# Antibody substitutions against a formylmethanofuran dehydrogenase subunit

The target was molybdenum-containing formylmethanofuran dehydrogenase 1 subunit C from Candidatus Thorarchaeota.

Target sequence, whose residues carry no chain prefix: MSRVGVEALLTSGRTLKQGRAMELGKLGPEYLKEVGICEMDKVTLEALGIDEGDTVRVETIHGSVVVMSKIDRRADPGVVFIPCGPYANAVTGSDTEATGMPNFKGVSAQLFAAKGENVPDVKELLKQMVEGT

Starting Fv, numbered sequentially along its heavy (HC) and light (LC) chains: VH: QVQLQQPGAELVKPGASVKLSCKASGYTFTDFSMHWVKQRPGRGLEWIGRILPFNDYTKYNEKFKSKATLTVDKPSSTAYMQLSSLTSEDSAVYYCARELSPQIYGMAYWGQGTTLTVSS VL: QAVVTQESALTTSPGETVTLTCRSSTGAITDDDDVNWVQEKPDHLFTGLIGGTSNRVPGVPARFSGSLIGDKAALTITGAQTEDEAIYFCALEDSGLWVFGGGTKLTVL

This is the structural model for those sequences.
Amino acid sequence: MSRVGVEALLTSGRTLKQGRAMELGKLGPEYLKEVGICEMDKVTLEALGIDEGDTVRVETIHGSVVVMSKIDRRADPGVVFIPCGPYANAVTGSDTEATGMPNFKGVSAQLFAAKGENVPDVKELLKQMVEGT
Amino acid sequence: QVQLQQPGAELVKPGASVKLSCKASGYTFTDFSMHWVKQRPGRGLEWIGRILPFNDYTKYNEKFKSKATLTVDKPSSTAYMQLSSLTSEDSAVYYCARELSPQIYGMAYWGQGTTLTVSS
Amino acid sequence: QAVVTQESALTTSPGETVTLTCRSSTGAITDDDDVNWVQEKPDHLFTGLIGGTSNRVPGVPARFSGSLIGDKAALTITGAQTEDEAIYFCALEDSGLWVFGGGTKLTVL
């Protein structure tokens, strides 16, 4: 069965919140909450038929991941952002946790509402990456 | 090594149209918005608009909505601004400038500008 | 529409710290706004310095920093150098639209 998602430019980078969360505990629940998100504008959210806080599946030629949607009031339509970290790595095909200001490379992505799916924990995410998902 | 190459000068007649180019290199063209800015002596800088090559999304300063049209050619990594119905008020230096990043906004990398002269 | 106001001119000396400011006619500049600082040197040479109010463009010397001070945005040059003599523009982003200030001519003597 083929499906057509909402097309988006996927970007990544380090945020201030994830830096603080990493100081509190590497791979802890606060860190994973801060990096397991996909920020997007309201138009993109509406095209997906979801509300802020609902899960979204992000698919690229590099893989697929489920993350929590979050509104970015300043994002352009069709531009989405996943903070650098294990979730972004699953879909960008490169390690994006750079020191300093990260270089912003985009990847073409398809977005899908992920009703009934949860943001994977570390173990589940690593298992998915090994199995090519 | 972001580089934005613009022609140095264009000479056009009143009433005509012109299409100014900005050839980008050193980065993935589709991933960053391209801004256009007008400079006249003594009049400072005026922001014209921006375009995201990924999906052709554009935003214009209201002052320029009927004057300027922004487009891109992805295969050549070139942004274009067409100016229509030229008058002497359109004589200026025009710059393209690339966004800092898709998330952190600001005109970070600038072309050297094209001097447009509208003269009969 | 917003009017963005900058000092018309400032003078400093090599090694001194100088702060340029950027003010909006519509109210305080806050962390919900985006401020861009650009430098113009002779022959129309424009260089972006700061985006997102405080984020240094890659390759820009560390002596340049952007911040908010009170109701204004600020560009601080810590240890000014003679090559910093230039015109400095701020631009303020509001709802996807950018407005430039009039520019500050910085003289380094």

Every structure and outcome here was predicted by a model, and none was measured.

## HC Ser101→Glu/Pro102→Arg

Both CDR-H3 residues lay against target Phe104, and HC Pro102 also met Thr11. The mutant was predicted to bind less avidly than the starting design, which remained the working design. HC Glu101 only grazed the target, while HC Arg102 packed on Thr11 and Val79. Neither retained Phe104, whose ring probably suited uncharged neighbors better.

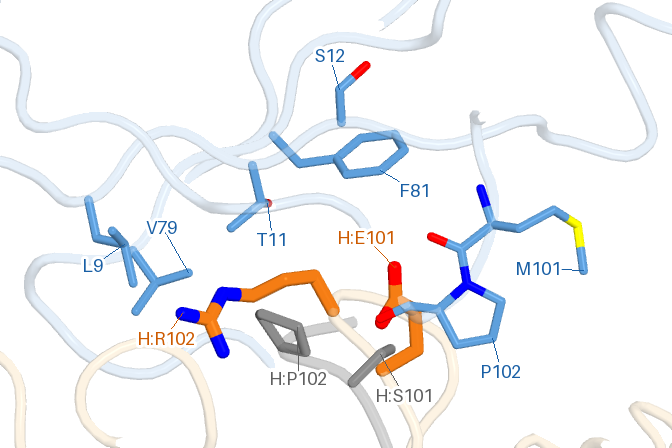
HC Ser101→Glu/Pro102→Arg near Thr11, Val79 and Phe104, with old side chains gray, new ones orange and target residues blue. Only one of the repeated predictions is pictured each time, with dashes for its possible hydrogen bonds; some don't hold up in repeat predictions, and the text doesn't count them.

## HC Phe32→Ala/Leu52→Lys

HC Phe32 packed against Phe104, and HC Leu52 brushed Val79. The pair amounted to a large downgrade in predicted binding. No reliable pose emerged, but removing a ring and placing charge beside a valine could each have weakened hydrophobic contact.

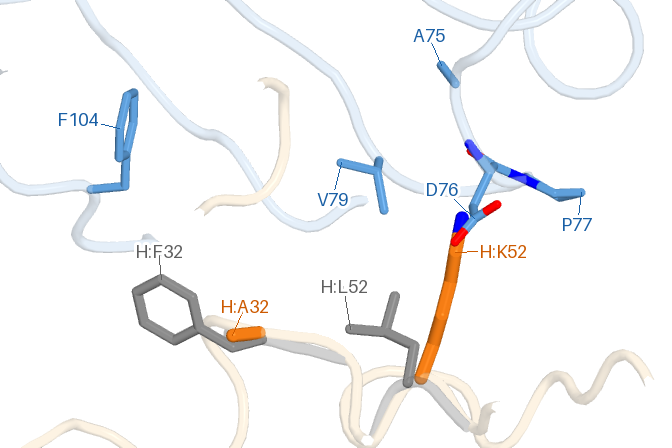
HC Phe32→Ala/Leu52→Lys laid onto the working design's pose, near Val79 and Phe104.

## HC Phe54→Gly/LC Asp33→Glu

HC Phe54 covered Glu7, Ala8, Leu9 and Ser108, while LC Asp33 hydrogen-bonded through its backbone to Arg74. With these substitutions, modelled binding appeared greatly diminished. The complex could not be placed confidently. Losing the broad ring seemed a likelier cause than lengthening the acid.

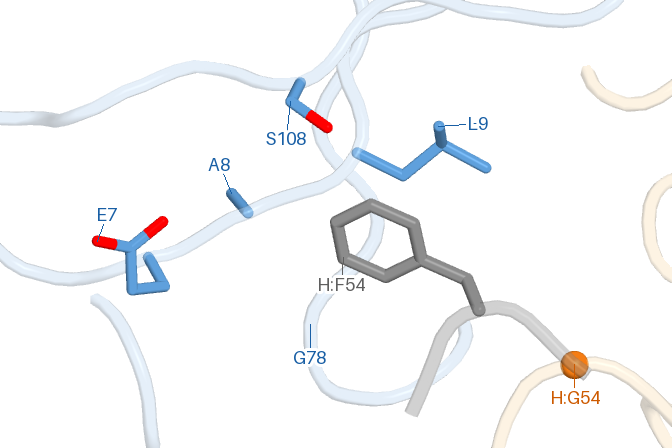
HC Phe54→Gly beside Glu7, Ala8, Leu9 and Ser108.

## HC Phe32→Asp/Ser101→Gly

Both original residues rested on Phe104. This mutant was expected to bind far less avidly than the working design, and its pose was uncertain. A carboxylate and a glycine presumably offered the target's ring little to lie against.

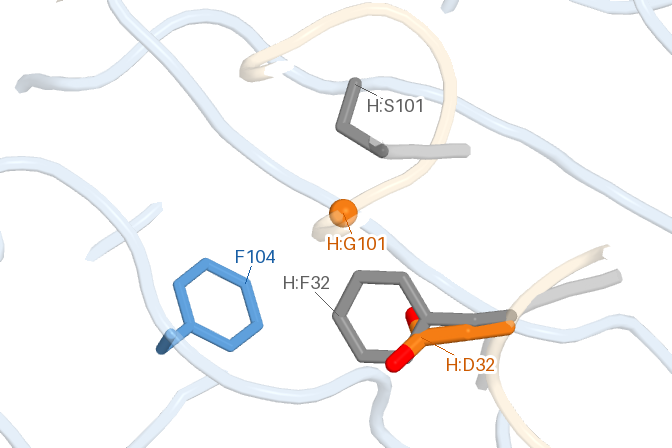
HC Phe32→Asp/Ser101→Gly beside Phe104.

## HC Tyr105→Asp/LC Asp32→Gly

HC Tyr105 packed on Arg74 and hydrogen-bonded to its backbone, while LC Asp32 formed a salt bridge with Arg73. The prediction was a severe downgrade, with no dependable pose. Both holds on this loop may have gone, since aspartate lacks tyrosine's reach and glycine has no charge.

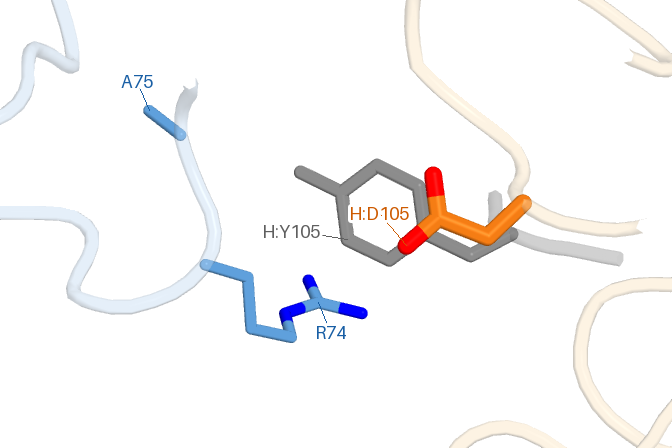
HC Tyr105→Asp near Arg74 and Ala75.

## HC Phe32→Met/Ser101→Thr

These substitutions again replaced two neighbors of Phe104. In their presence, predicted binding appeared enhanced, and this became the working design. HC Met32 kept the Phe104 contact, while HC Thr101 lightly touched Met101. A flexible hydrophobe and an added methyl group may have fitted this nonpolar patch better, although their contributions were not separated.

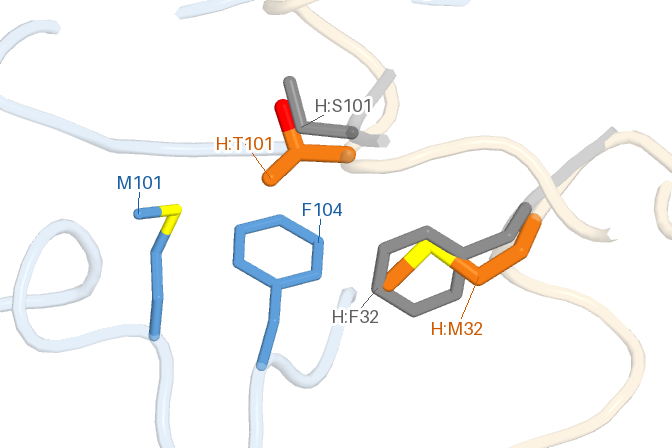
HC Phe32→Met/Ser101→Thr near Met101 and Phe104.

## HC Asp31→Phe/Gln103→Arg

HC Asp31 met Leu9 and Gly106, hydrogen-bonding to the latter's backbone. HC Gln103 hydrogen-bonded to Thr11 and packed on Phe81. The mutant was predicted to bind more avidly and became the working design.

HC Phe31 gave up the hydrogen bond but covered Leu9, Gly106 and Val107. HC Arg103 kept Phe81 and formed salt bridges with Glu39 and Asp72. The pose shifted, bringing HC Thr101 and HC Ile104 onto Phe104 in place of HC Met32 and HC Pro102. Wider hydrophobic cover, complementary charge or both could have explained the gain.

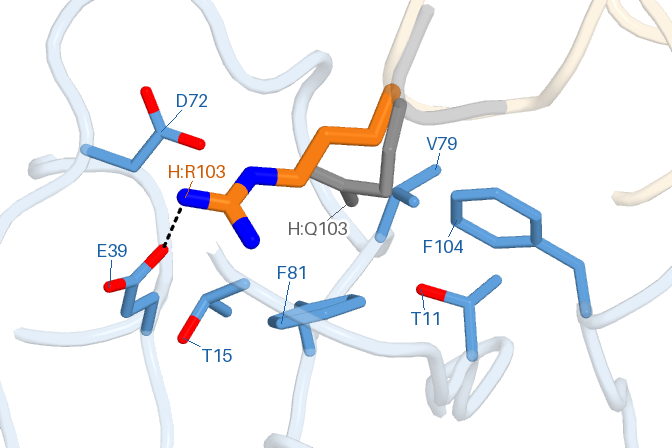
HC Gln103→Arg among Thr11, Glu39, Asp72 and Phe81.

## HC Phe54→Met/Ile104→Trp

HC Phe54 now lay over Glu7, Ala8 and Leu9, and HC Ile104 against target Phe104. The pair was a predicted downgrade. HC Met54 met Leu9 and Gly78, while HC Trp104 left Phe104 and merely skimmed Arg14. Both replacements were hydrophobic, so shape was probably the difficulty.

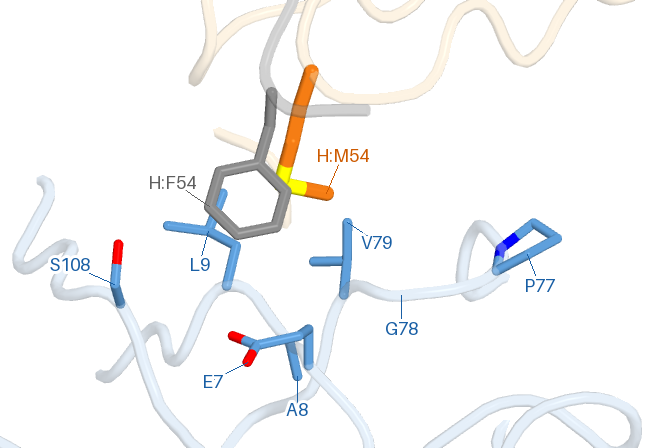
HC Phe54→Met near Glu7, Ala8, Leu9 and Gly78.

## HC Phe31→Leu/Thr101→Asp

HC Phe31 covered Leu9, Gly106 and Val107, and HC Thr101 packed on Met101 and Phe104. With these substitutions, computed binding fell sharply. The pose moved: HC Leu31 missed Val107, HC Asp101 scarcely reached Phe104, and HC Ile104 lost that ring. Reduced cover and an acid beside nonpolar residues were both plausible costs.

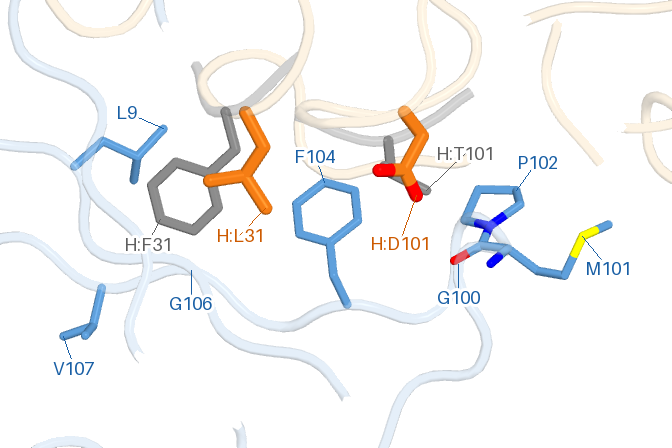
HC Phe31→Leu/Thr101→Asp near Leu9, Met101, Phe104 and Val107.

## HC Tyr27→Leu/Tyr57→Met

HC Tyr27 grazed Ala98, Thr99 and Gly100, while HC Tyr57 packed on Asp76 and Pro77. The mutant was expected to bind much less avidly. HC Met57 kept both partners, but HC Leu27 made no lasting contact. In a shifted pose, HC Arg103 approached the like-charged Arg74, LC Asp34 lost its bridge to that residue, and HC Ile104 left Phe104. The damage may therefore have been indirect.

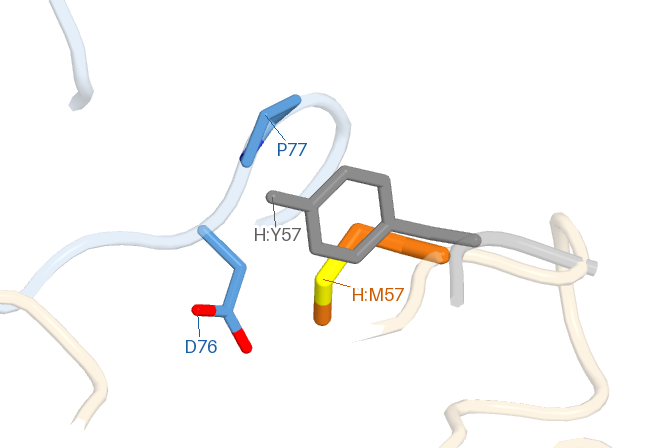
HC Tyr57→Met beside Asp76 and Pro77.

## HC Tyr27→Leu/Arg50→Tyr

The same substitution beside Ala98–Gly100 was paired with one at HC Arg50, a salt-bridge partner of Asp76. This was a large downgrade in predicted binding. HC Tyr50 packed on and hydrogen-bonded to Asp76, without the charge pairing. Despite added packing on Leu9 and Phe104 elsewhere, the previous design's losses and like-charge approach recurred. That cast suspicion on the shared HC Leu27, although it was never tested alone.

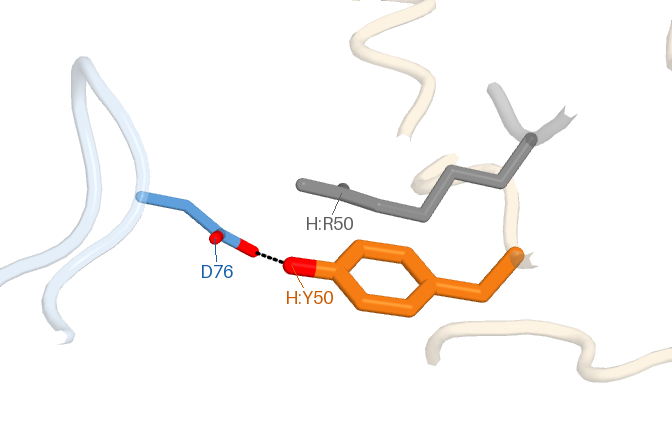
HC Arg50→Tyr beside Asp76.

## HC Arg50→Ile/Phe54→Val

HC Arg50 paired with Asp76, and HC Phe54 covered Glu7, Ala8 and Leu9. With both replaced, modelled binding appeared much weaker, and no trustworthy pose was found. Isoleucine could not supply the charge, and valine was probably too small to stand in for the ring.

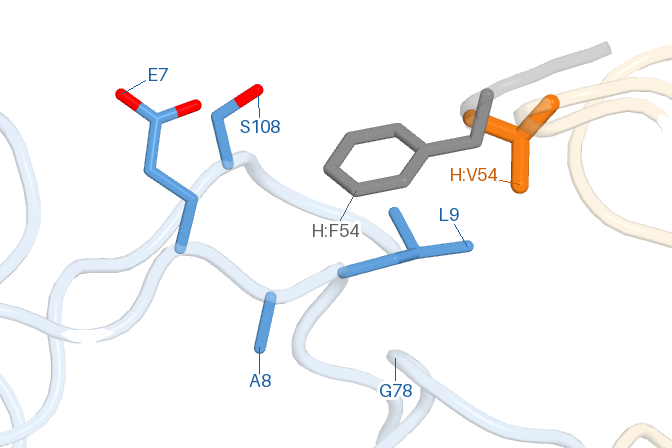
HC Phe54→Val near Glu7, Ala8 and Leu9.

## HC Met32→Phe/LC Asp34→Lys

HC Met32 now packed on Met101, and LC Asp34 formed a salt bridge with Arg74. The mutant was predicted to bind about as well as the working design, which was retained. HC Phe32 had no persistent contact, and LC Lys34 only brushed Arg74. The contacts did not explain this tolerance, but neither lost interaction seemed essential.

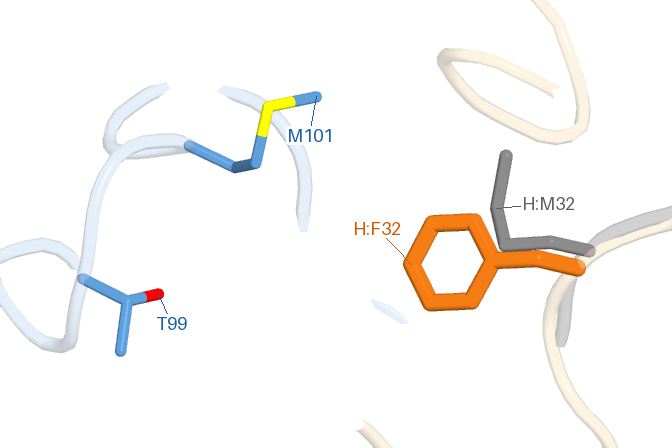
HC Met32→Phe near Thr99 and Met101.

## HC Tyr105→Arg/LC Gly96→Lys

HC Tyr105 hydrogen-bonded to the Arg74 backbone, whereas LC Gly96 in CDR-L3 had no regular partner. The pair was a predicted upgrade and was carried into the working design.

HC Arg105 kept the hydrogen bond and packed on Arg74 despite their like charges. LC Lys96 added a salt bridge with Asp76 and a hydrogen bond to the Ala75 backbone. HC Phe54 regained Ser108, and HC Pro102 replaced HC Ile104 on Phe104. The lysine's new bonds offered an attractive explanation, though its effect was not isolated.

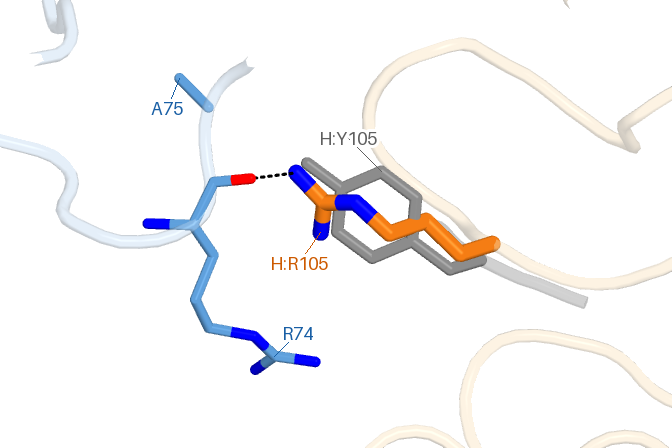
HC Tyr105→Arg beside Arg74 and Ala75.

## LC Val35→Ala/Ser95→Asp

Neither original residue consistently touched the target. In the presence of this pair, predicted binding appeared essentially unaffected, and the working design was kept. The replacements also stayed out of contact, which probably explained the indifference.

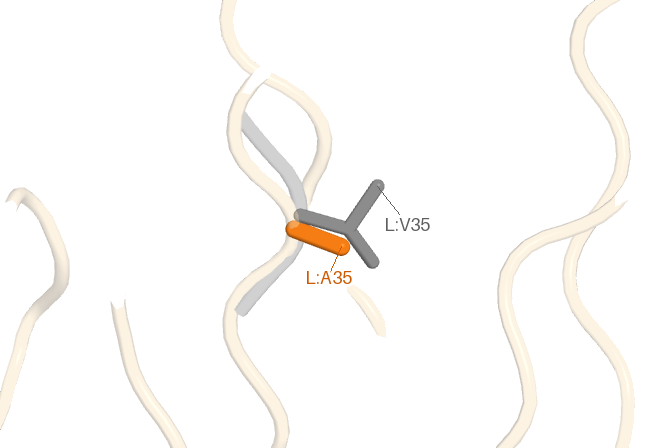
LC Val35→Ala, with no target residue near enough to draw.

## HC Arg50→Asn/Asn55→Asp

HC Arg50 bridged to Asp76, and HC Asn55 hydrogen-bonded to the Pro77 backbone. The mutant was expected to bind far less avidly. HC Asn50 lost contact, and HC Asp55 only skimmed Pro77, plausibly because aspartate lacks the amide hydrogen donor. HC Lys59 took up Asp76, but the HC Arg103 bridge to Asp72 and the LC Asp32 backbone bond to Arg74 disappeared.

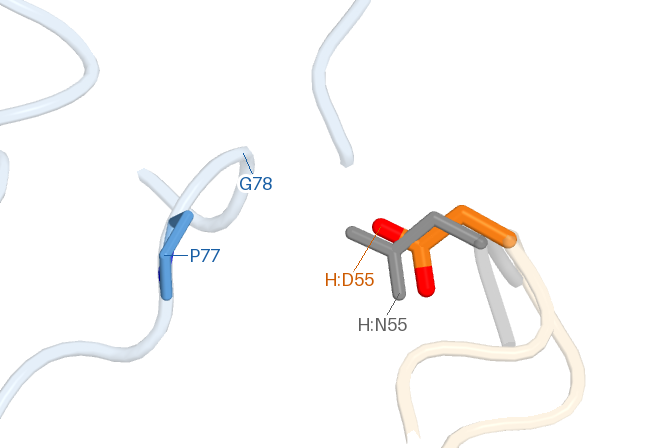
HC Asn55→Asp near Pro77 and Gly78.

## HC Phe54→Gly/LC Asp31→Glu

HC Phe54 covered Glu7, Ala8, Leu9 and Ser108, while LC Asp31 grazed Arg74. The pair was a downgrade in predicted binding and was not adopted. HC Gly54 hardly reached Leu9, and packing on Thr99 and Met101 was lost elsewhere. LC Glu31 gained a backbone hydrogen bond to Arg74, HC Leu52 met Leu9, and HC Arg105 bridged to Asp76, but these apparently could not make up for the lost packing.

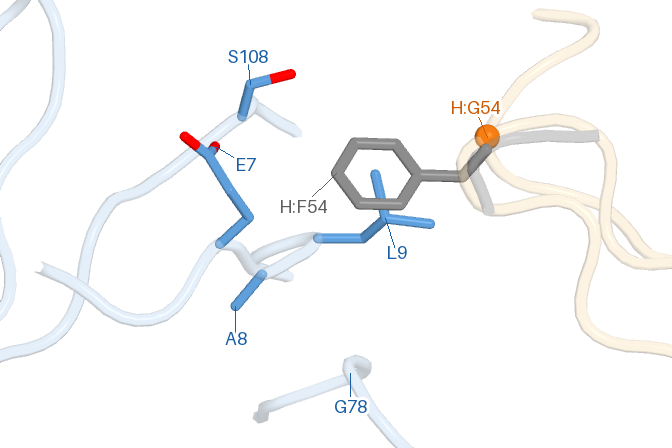
HC Phe54→Gly near Glu7, Ala8, Leu9 and Ser108.

## What the predictions favored

The best design carried HC Asp31→Phe/Phe32→Met/Ser101→Thr/Gln103→Arg/Tyr105→Arg and LC Gly96→Lys. It was predicted to bind far better than the starting design, with a confidently modelled interface.

Final sequence: VH: QVQLQQPGAELVKPGASVKLSCKASGYTFTFMSMHWVKQRPGRGLEWIGRILPFNDYTKYNEKFKSKATLTVDKPSSTAYMQLSSLTSEDSAVYYCARELTPRIRGMAYWGQGTTLTVSS VL: QAVVTQESALTTSPGETVTLTCRSSTGAITDDDDVNWVQEKPDHLFTGLIGGTSNRVPGVPARFSGSLIGDKAALTITGAQTEDEAIYFCALEDSKLWVFGGGTKLTVL

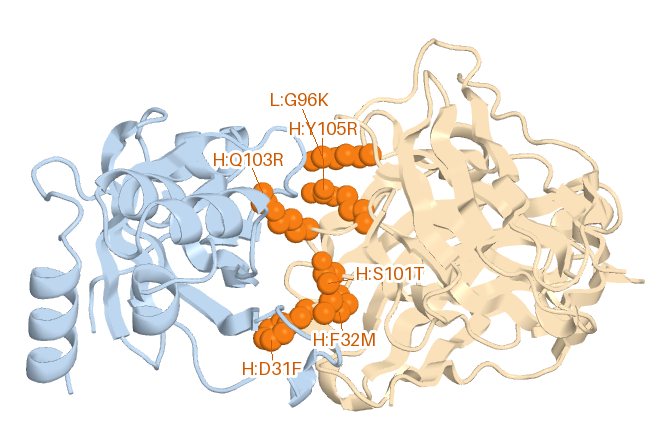
The whole final complex, with the target pale blue, the binder pale orange and side chains differing from the start as orange spheres.

Because substitutions came in pairs, preferences at single positions remained inferences. On the target's strands, the predictions favored aromatic cover: HC Phe31 over Leu9, Gly106 and Val107, and HC Phe54 over Glu7–Leu9 and Ser108. Around Thr99, Met101 and Phe104, they favored uncharged packing from HC Met32, HC Thr101 and HC Pro102, with phenylalanine also tolerated at HC 32.

The target's acids were best met by long, positive side chains: HC Arg103 for Glu39 and Asp72, and HC Arg50 and LC Lys96 for Asp76. The loop from Arg74 to Pro77 also took backbone hydrogen bonds from HC Arg105, LC Lys96 and HC Asn55, and packing from HC Tyr57.

The changes to avoid, judging from the designs that contained them, were replacing HC Arg50 or HC Phe54, shrinking HC Phe31, putting leucine at HC 27, and placing acids at HC 32 or HC 101 beside the nonpolar patch.